The target is a hemerythrin domain-containing protein from Ferrovibrio sp.: MSATERYRLHHIELDALFDRVHHSLHNTAGESWARDLTRLLAEFTSRLSTHLSVEDHTLYPTLLAAGDRNLATMATRYQNEMGDLYKSYMEFWQRWRTSGALHREIDRFLPEARQIFARLRARIEREDRELYPLADQVLG

The starting nanobody, numbered sequentially along its chain: QVQLVESGGGLVRTGGSLRLSCAASGSTSSSLRFKWYRQAPGLQREWIATIYSAGPITYASSVEGRFTGSRENEETVYLYLNNLEPEDTAVYYCEVEVIEDFGSYWGQGTQVTVSS

Computed backbone of the complex, before any changes:
Amino acid sequence: MSATERYRLHHIELDALFDRVHHSLHNTAGESWARDLTRLLAEFTSRLSTHLSVEDHTLYPTLLAAGDRNLATMATRYQNEMGDLYKSYMEFWQRWRTSGALHREIDRFLPEARQIFARLRARIEREDRELYPLADQVLG
Amino acid sequence: QVQLVESGGGLVRTGGSLRLSCAASGSTSSSLRFKWYRQAPGLQREWIATIYSAGPITYASSVEGRFTGSRENEETVYLYLNNLEPEDTAVYYCEVEVIEDFGSYWGQGTQVTVSS
């Protein structure tokens, strides 16, 4: 089991939720759309928060202590970026966590949602592509 | 804007093989994620494979081991359909997601028909 295998599995689970959110944002017809999306966003928020907590308390301390300067520099940058992005996501979640808000302000909601989810997905993909391979190389 | 063209569908016998292709044009993005779907008559569209901009290709369990995705370049992907069964008869669709804006673009689909 590689040093990052557990976190890659979390990313696969999150990616399934990303796909469901993506589908919902591009298919807004349906009487239950806002209610279903609100429920989905709650699930995504719970999974994202849990994943980031595990990364912050286990993975990132391990990467910083590994004794490799390149890994420590990248890990610090990634952790700070994700911390800021997570704050932005939580503001988004607080603003849109009820189906009534989504329904009343859909024209404001959709572009905002697409932006925050694009940032989250891109950031997680960079972990898979850049941070995790380096971590596995250094830690084995 | 991004335009997608699927091709490679056709009529094959049970046990046969086909290669589907999806070519995206009009995009300057280097971060394209391709997805393959299929839709049989009267059924909901089914996800079958995702070809990430980087990383492994993932498959639905219904096709794992029989279907193989590959990326030729940043704008063109293939789906190899092997050991085809009549149940694989469907219109096969390609979707491209532009990661930078959470965007979604679809092709018109290509028909695959598997005869017994």

All structures and binding outcomes here are computed, and none has been checked by experiment.

The first candidate carries Asp101Arg in the binder's CDR3. The starting design has no reliable pose, so Asp101 has no assigned partner. Against that parent sequence, the variant is predicted to bind more weakly. It also lacks a reliable pose, leaving no contacts to explain the effect of reversing the charge.

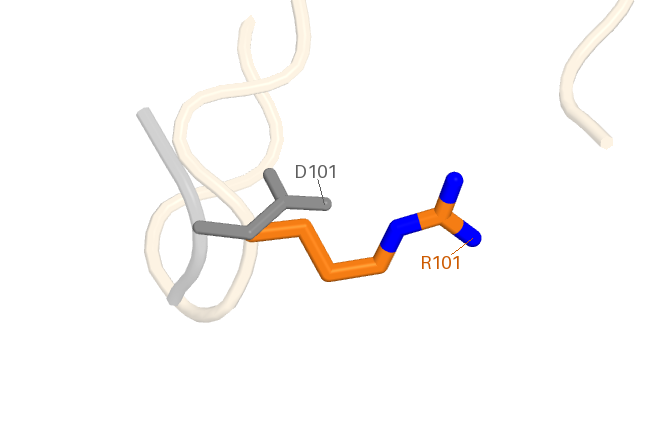
Asp101Arg, with the earlier binder laid onto the new pose, shows the old side chain in gray and the new in orange; target residues, blue in close-ups, are too distant to appear. Here and below, any dashes link polar atoms that lie close in one sampled model; the text counts only contacts that most of the models share.

Ile99Tyr/Phe102Leu adds an aromatic ring at one CDR3 position and removes one at another, again with no established contacts to start from. Bearing these mutations, the binder is expected to bind less strongly. Its placement stays uncertain, and neither change can be singled out.

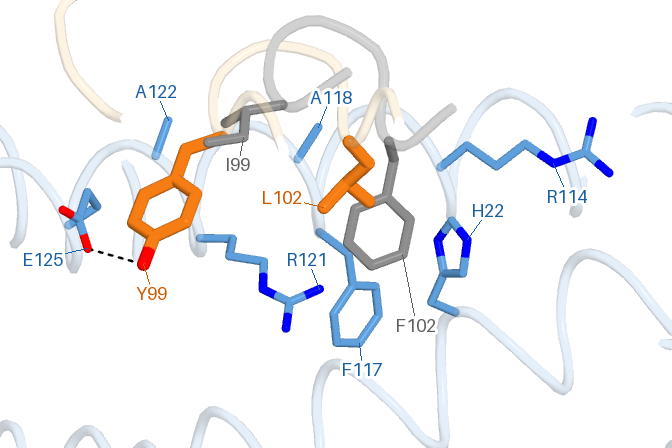
Ile99Tyr/Phe102Leu with target His22, Phe117, Ala118, Arg121 and their neighbors.

Gly103Tyr puts a large ring on a CDR3 glycine with no known partner. Introduce it and predicted binding improves. A credible pose emerges, with Tyr103 resting against target His26. The added surface may help, as may the loss of glycine's flexibility. This candidate becomes the parent sequence.

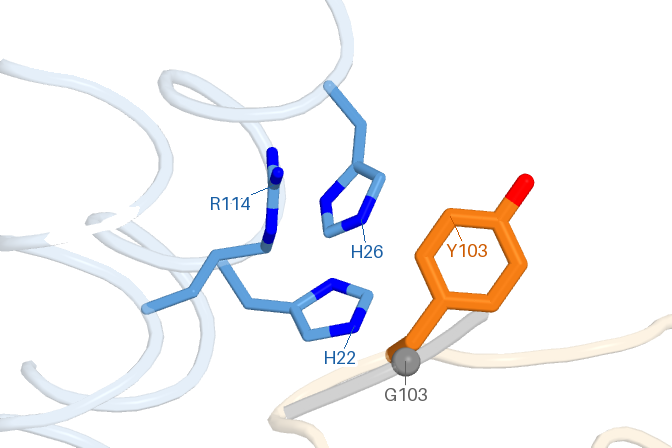
Gly103Tyr with target His22, His26 and Arg114.

Arg33Gln changes a CDR1 arginine that forms salt bridges with target Asp15 and Glu125 and lies against target Arg121 despite their like charges. So, the variant versus the parent sequence: predicted binding is far weaker. The pose becomes uncertain, probably because the shorter, neutral glutamine cannot span those acids.

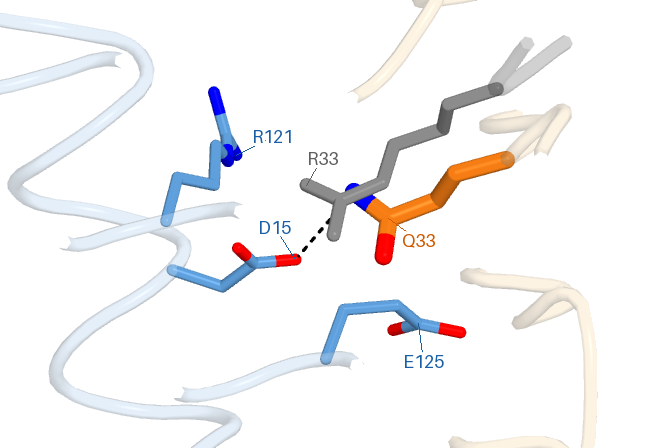
Arg33Gln with target Asp15, Arg121 and Glu125.

In CDR3, Ile99Lys/Asp101Glu replaces an isoleucine packed against target Arg121 and Ala122 and an aspartate that grazes target Arg114 and Ala118. With this pair, the binder is modelled as binding much less strongly. No dependable pose remains. Lysine may be repelled by target Arg121, though its effect is not isolated.

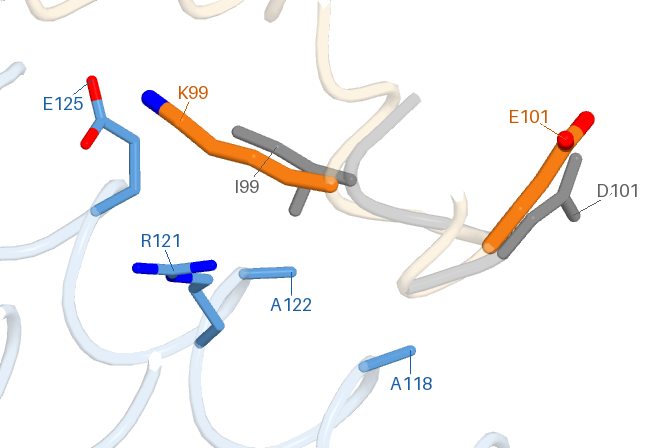
Ile99Lys/Asp101Glu with target Ala118, Arg121, Ala122 and Glu125.

Pro56Gly/Tyr103Ala alters a CDR2 proline with no consistent contact and trims the ring that meets target His26. Introduce both and the result is a decline in predicted binding. The binder no longer settles in place, which could reflect lost packing, a looser CDR2, or both.

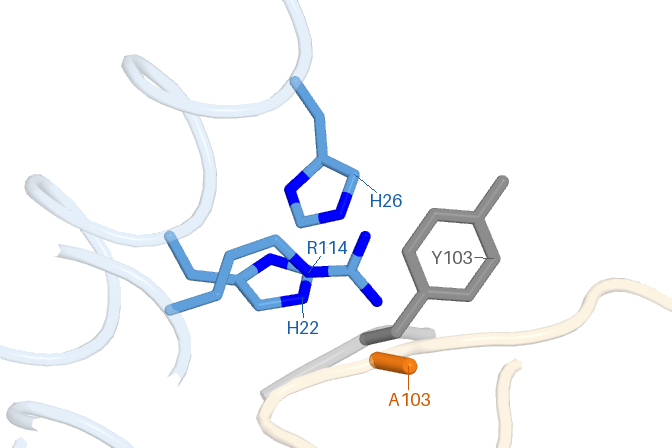
Tyr103Ala with target His22, His26 and Arg114.

Tyr103Phe removes only the hydroxyl from the ring beside target His26. Variant and parent sequence are predicted to bind about the same. Phe103 keeps that contact, suggesting that the hydroxyl contributes little. The parent sequence retains tyrosine.

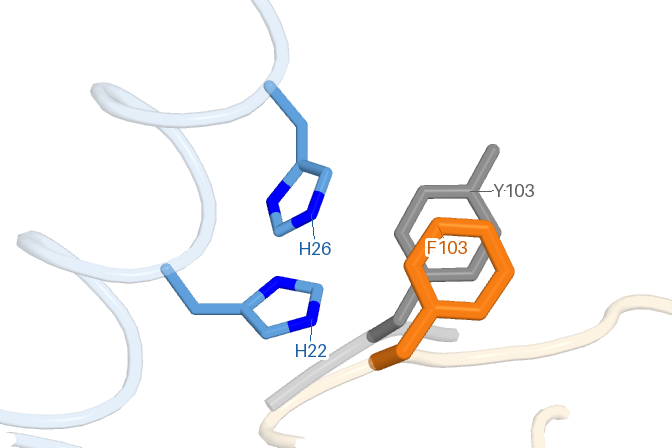
Tyr103Phe with target His22 and His26.

Ser104Thr adds a methyl group to a CDR3 residue joined to target His22 by a backbone hydrogen bond. Bearing it, the binder is expected to hold the target less strongly. Its pose is unresolved; branching close to the backbone may disturb the loop's shape.

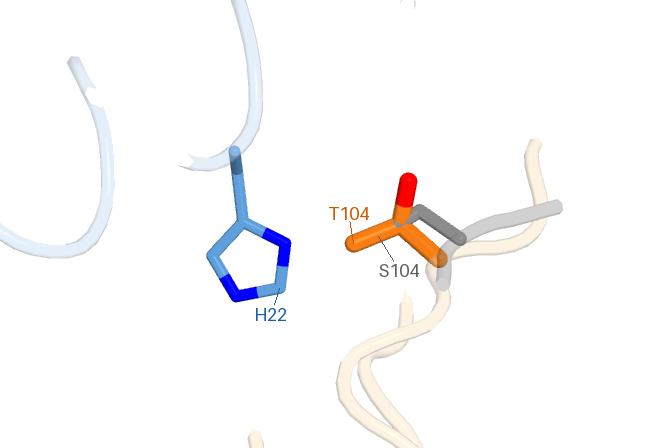
Ser104Thr with target His22.

Arg33Pro returns to the arginine that bridges target Asp15 and Glu125. Introduce it and computed binding falls sharply, with no trustworthy pose. Proline cannot donate a hydrogen bond to either acid and may also distort CDR1.

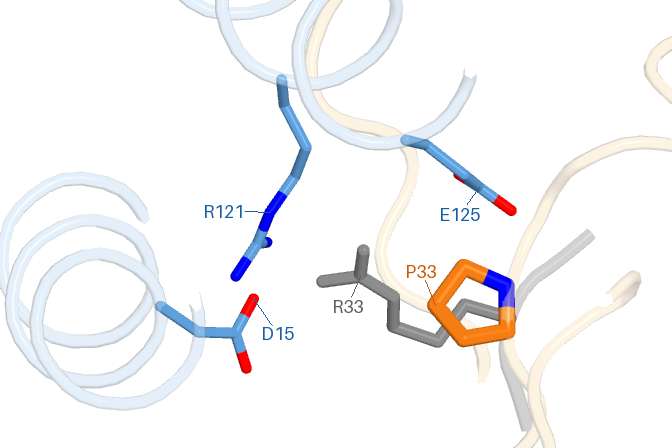
Arg33Pro, laid onto the parent's pose, with target Asp15, Arg121 and Glu125.

Arg33Tyr/Tyr103His changes that same bridging arginine along with the ring against target His26. Set against the parent sequence, this variant is predicted to bind far more weakly. It cannot be placed with confidence. Loss of the salt bridges is a plausible cause, although His103 may contribute.

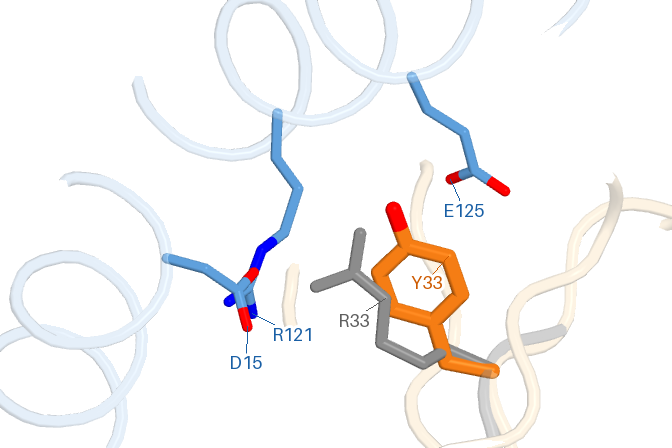
Arg33Tyr, laid onto the parent's pose, with target Asp15, Arg121 and Glu125.

Lys35Ser/Phe102Tyr involves two loops. Binder Lys35, in CDR1, pairs with target Asp19 and sits near target Arg121. Binder Phe102, in CDR3, nestles among target Phe18, Val21, His22, Leu25, Phe117, Ala118 and Arg121. Carrying both mutations, the binder is expected to bind much less strongly, and it has no settled pose. Serine is too short and uncharged to replace lysine, while tyrosine may force a hydroxyl into a largely nonpolar patch. Either could account for the drop.

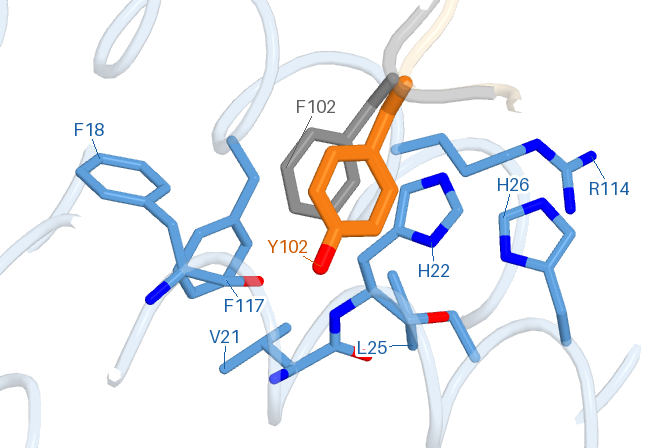
Phe102Tyr, laid onto the parent's pose, with target Phe18, Val21, His22, Leu25, Phe117 and their neighbors.

Arg33His/Glu97Leu replaces the arginine bridging target Asp15 and Glu125, plus a CDR3 glutamate that pairs with target Arg121 but lies close to target Asp19. Introduce them and there is essentially no shift in predicted binding. His33 hydrogen-bonds to target Glu125, and Leu97 brushes target His22 and Arg121. Removing the repulsion from Asp19 may offset the lost salt bridges, or histidine may partly stand in for arginine. The parent sequence stays.

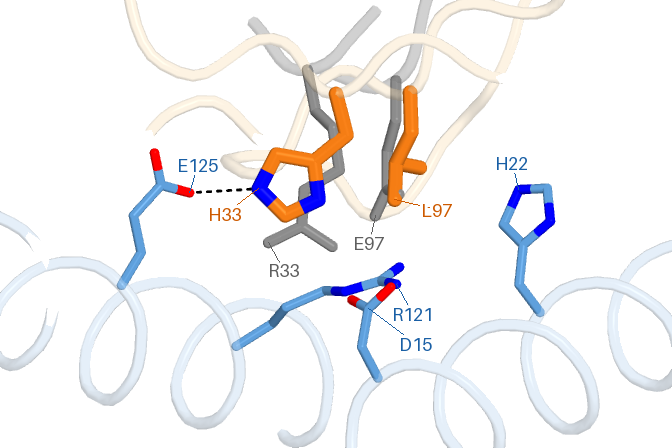
Arg33His/Glu97Leu with target Asp15, His22, Arg121 and Glu125.

Ser30Arg/Glu97Gln changes a CDR1 serine with no lasting contact and neutralizes the same glutamate near target Asp19 and Arg121. So, this variant versus the parent sequence: it is predicted to bind tighter. Gln97 hydrogen-bonds to Asp19, Arg30 just reaches target Arg129, and binder Lys35 is no longer close to the like charge of Arg121. Turning an acid-to-acid repulsion into a hydrogen bond seems a likely benefit, but neither mutation is tested alone. Both are carried forward.

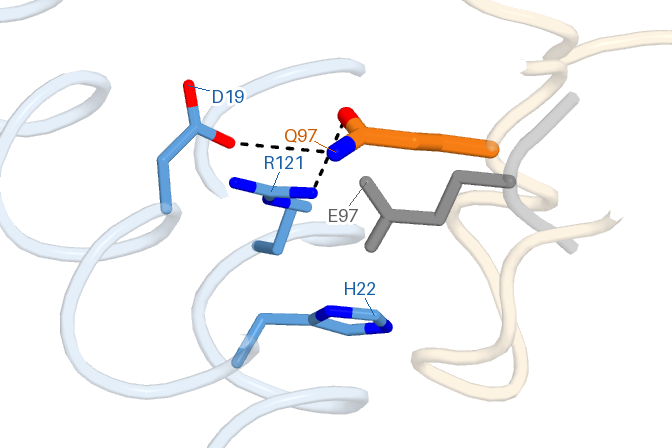
Glu97Gln with target Asp19, His22 and Arg121.

Leu32Met alters a CDR1 residue that makes no consistent contact with the target. Bearing it, the binder is modelled as binding less strongly. Met32 finds no partner either. Elsewhere, binder Ser53 gains a backbone hydrogen bond to target Glu125 and contact with target Arg129, and binder Ser104 gains a hydrogen bond to target His22. These contacts do not explain the decline.

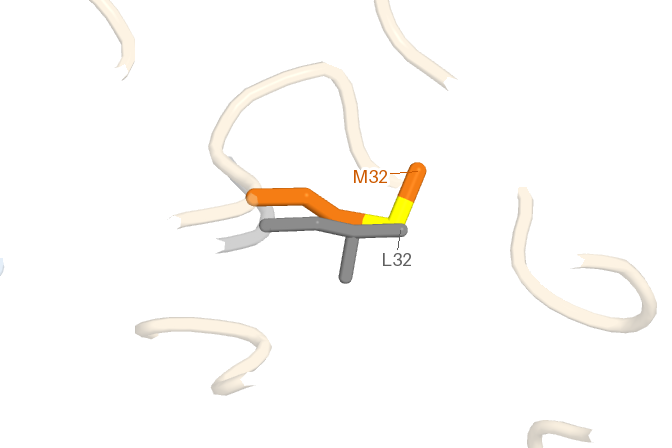
Leu32Met, with no target residue near enough to draw.

Tyr52Ile replaces a CDR2 tyrosine that lies against target Ile12 and Asp15 and hydrogen-bonds to the latter. Introduce it and predicted binding declines. Ile52 has no steady partner, binder Lys35 loses a salt bridge to target Asp15, and binder Phe102 loses contact with target Arg121, which binder Arg33 now leans on. Tyrosine's reach and hydroxyl probably help hold this region together.

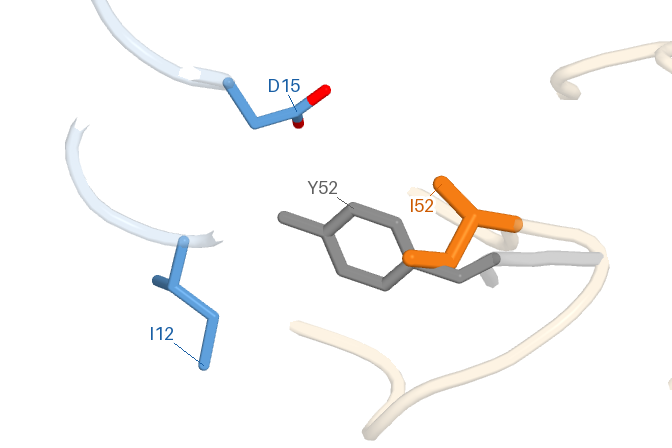
Tyr52Ile with target Ile12 and Asp15.

Leu32Met/Ala54Ser combines the change at the noncontacting leucine with one at a CDR2 alanine resting on target Arg129. Compared with the parent sequence, the variant is predicted to bind more weakly. Ser54 meets target Asp128 instead, and Met32 still has no partner. Since Leu32Met alone is also unfavorable, the serine cannot be assigned the blame.

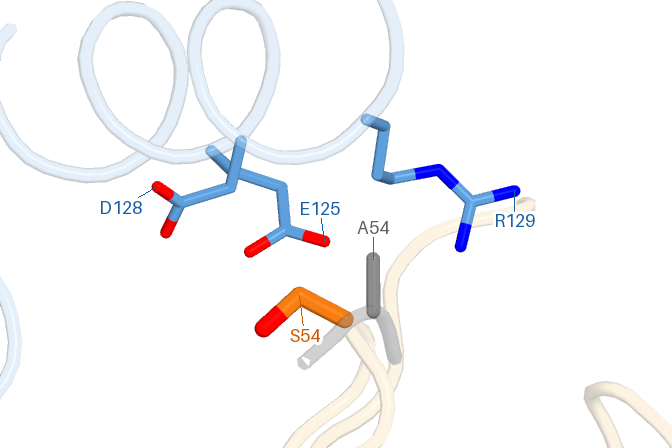
Ala54Ser with target Glu125, Asp128 and Arg129.

Pro56Arg/Tyr103Asp places charges in CDR2 and CDR3. In the current parent sequence, Pro56 grazes target Ile12 and Tyr103 rests against target Arg114. Bearing both mutations, the binder is predicted to bind far more strongly. Arg56 forms a salt bridge with target Glu5 and lies along Ile12, while Asp103 forms one with Arg114. Complementary charges at separate edges of the site probably explain the gain, though each one's share is unknown. Both are kept.

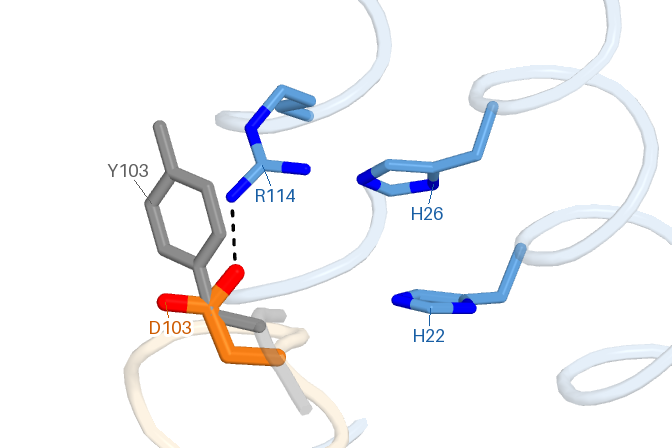
Tyr103Asp with target His22, His26 and Arg114.

The best design overall differs from the start by Ser30Arg/Pro56Arg/Glu97Gln/Gly103Asp, with a confidently modelled interface and far better predicted binding.

Its sequence is: QVQLVESGGGLVRTGGSLRLSCAASGSTSRSLRFKWYRQAPGLQREWIATIYSAGRITYASSVEGRFTGSRENEETVYLYLNNLEPEDTAVYYCEVQVIEDFDSYWGQGTQVTVSS

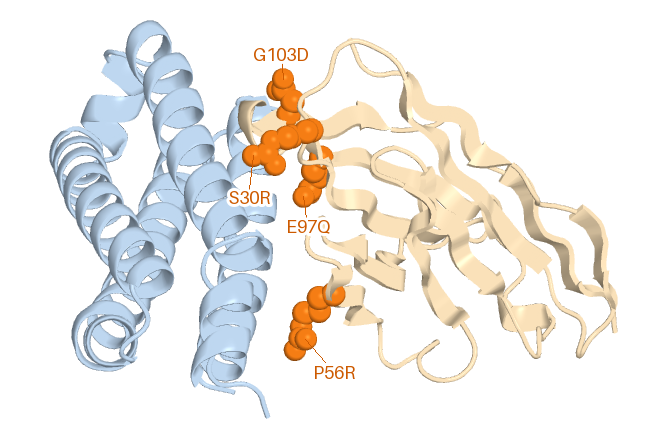
The whole final complex, with the target in pale blue, the binder in pale orange and the side chains that differ from the start as orange spheres.

On this helical surface, the predictions favor a nonpolar anchor surrounded by matched charges. Binder Phe102 fills the patch around target Phe18, Val21, Leu25 and Phe117, and binder Ile99 covers target Arg121, Ala122 and Glu125. Backbone hydrogen bonds tie binder Val98 to target Arg121 and binder Phe102 to target His22.

The target's acids favor positive charges and hydrogen-bond donors on the binder: Arg33 for Asp15 and Glu125, Lys35 for Asp15 and Asp19, Arg56 for Glu5, Tyr52 for Asp15 and Ser53 for Glu125. A neutral amide suits binder position 97, next to target Asp19. Binder position 103 accepts an aromatic ring, but the best combination has an acid there, facing target Arg114, together with Arg56.

The predictions argue against glutamine or proline at binder position 33, methionine at 32, isoleucine at 52 and threonine at 104. Replacements of binder Lys35, Ile99 and Phe102 also fare poorly, although they appear only in paired mutations, so the case for keeping each rests partly on its modelled contacts.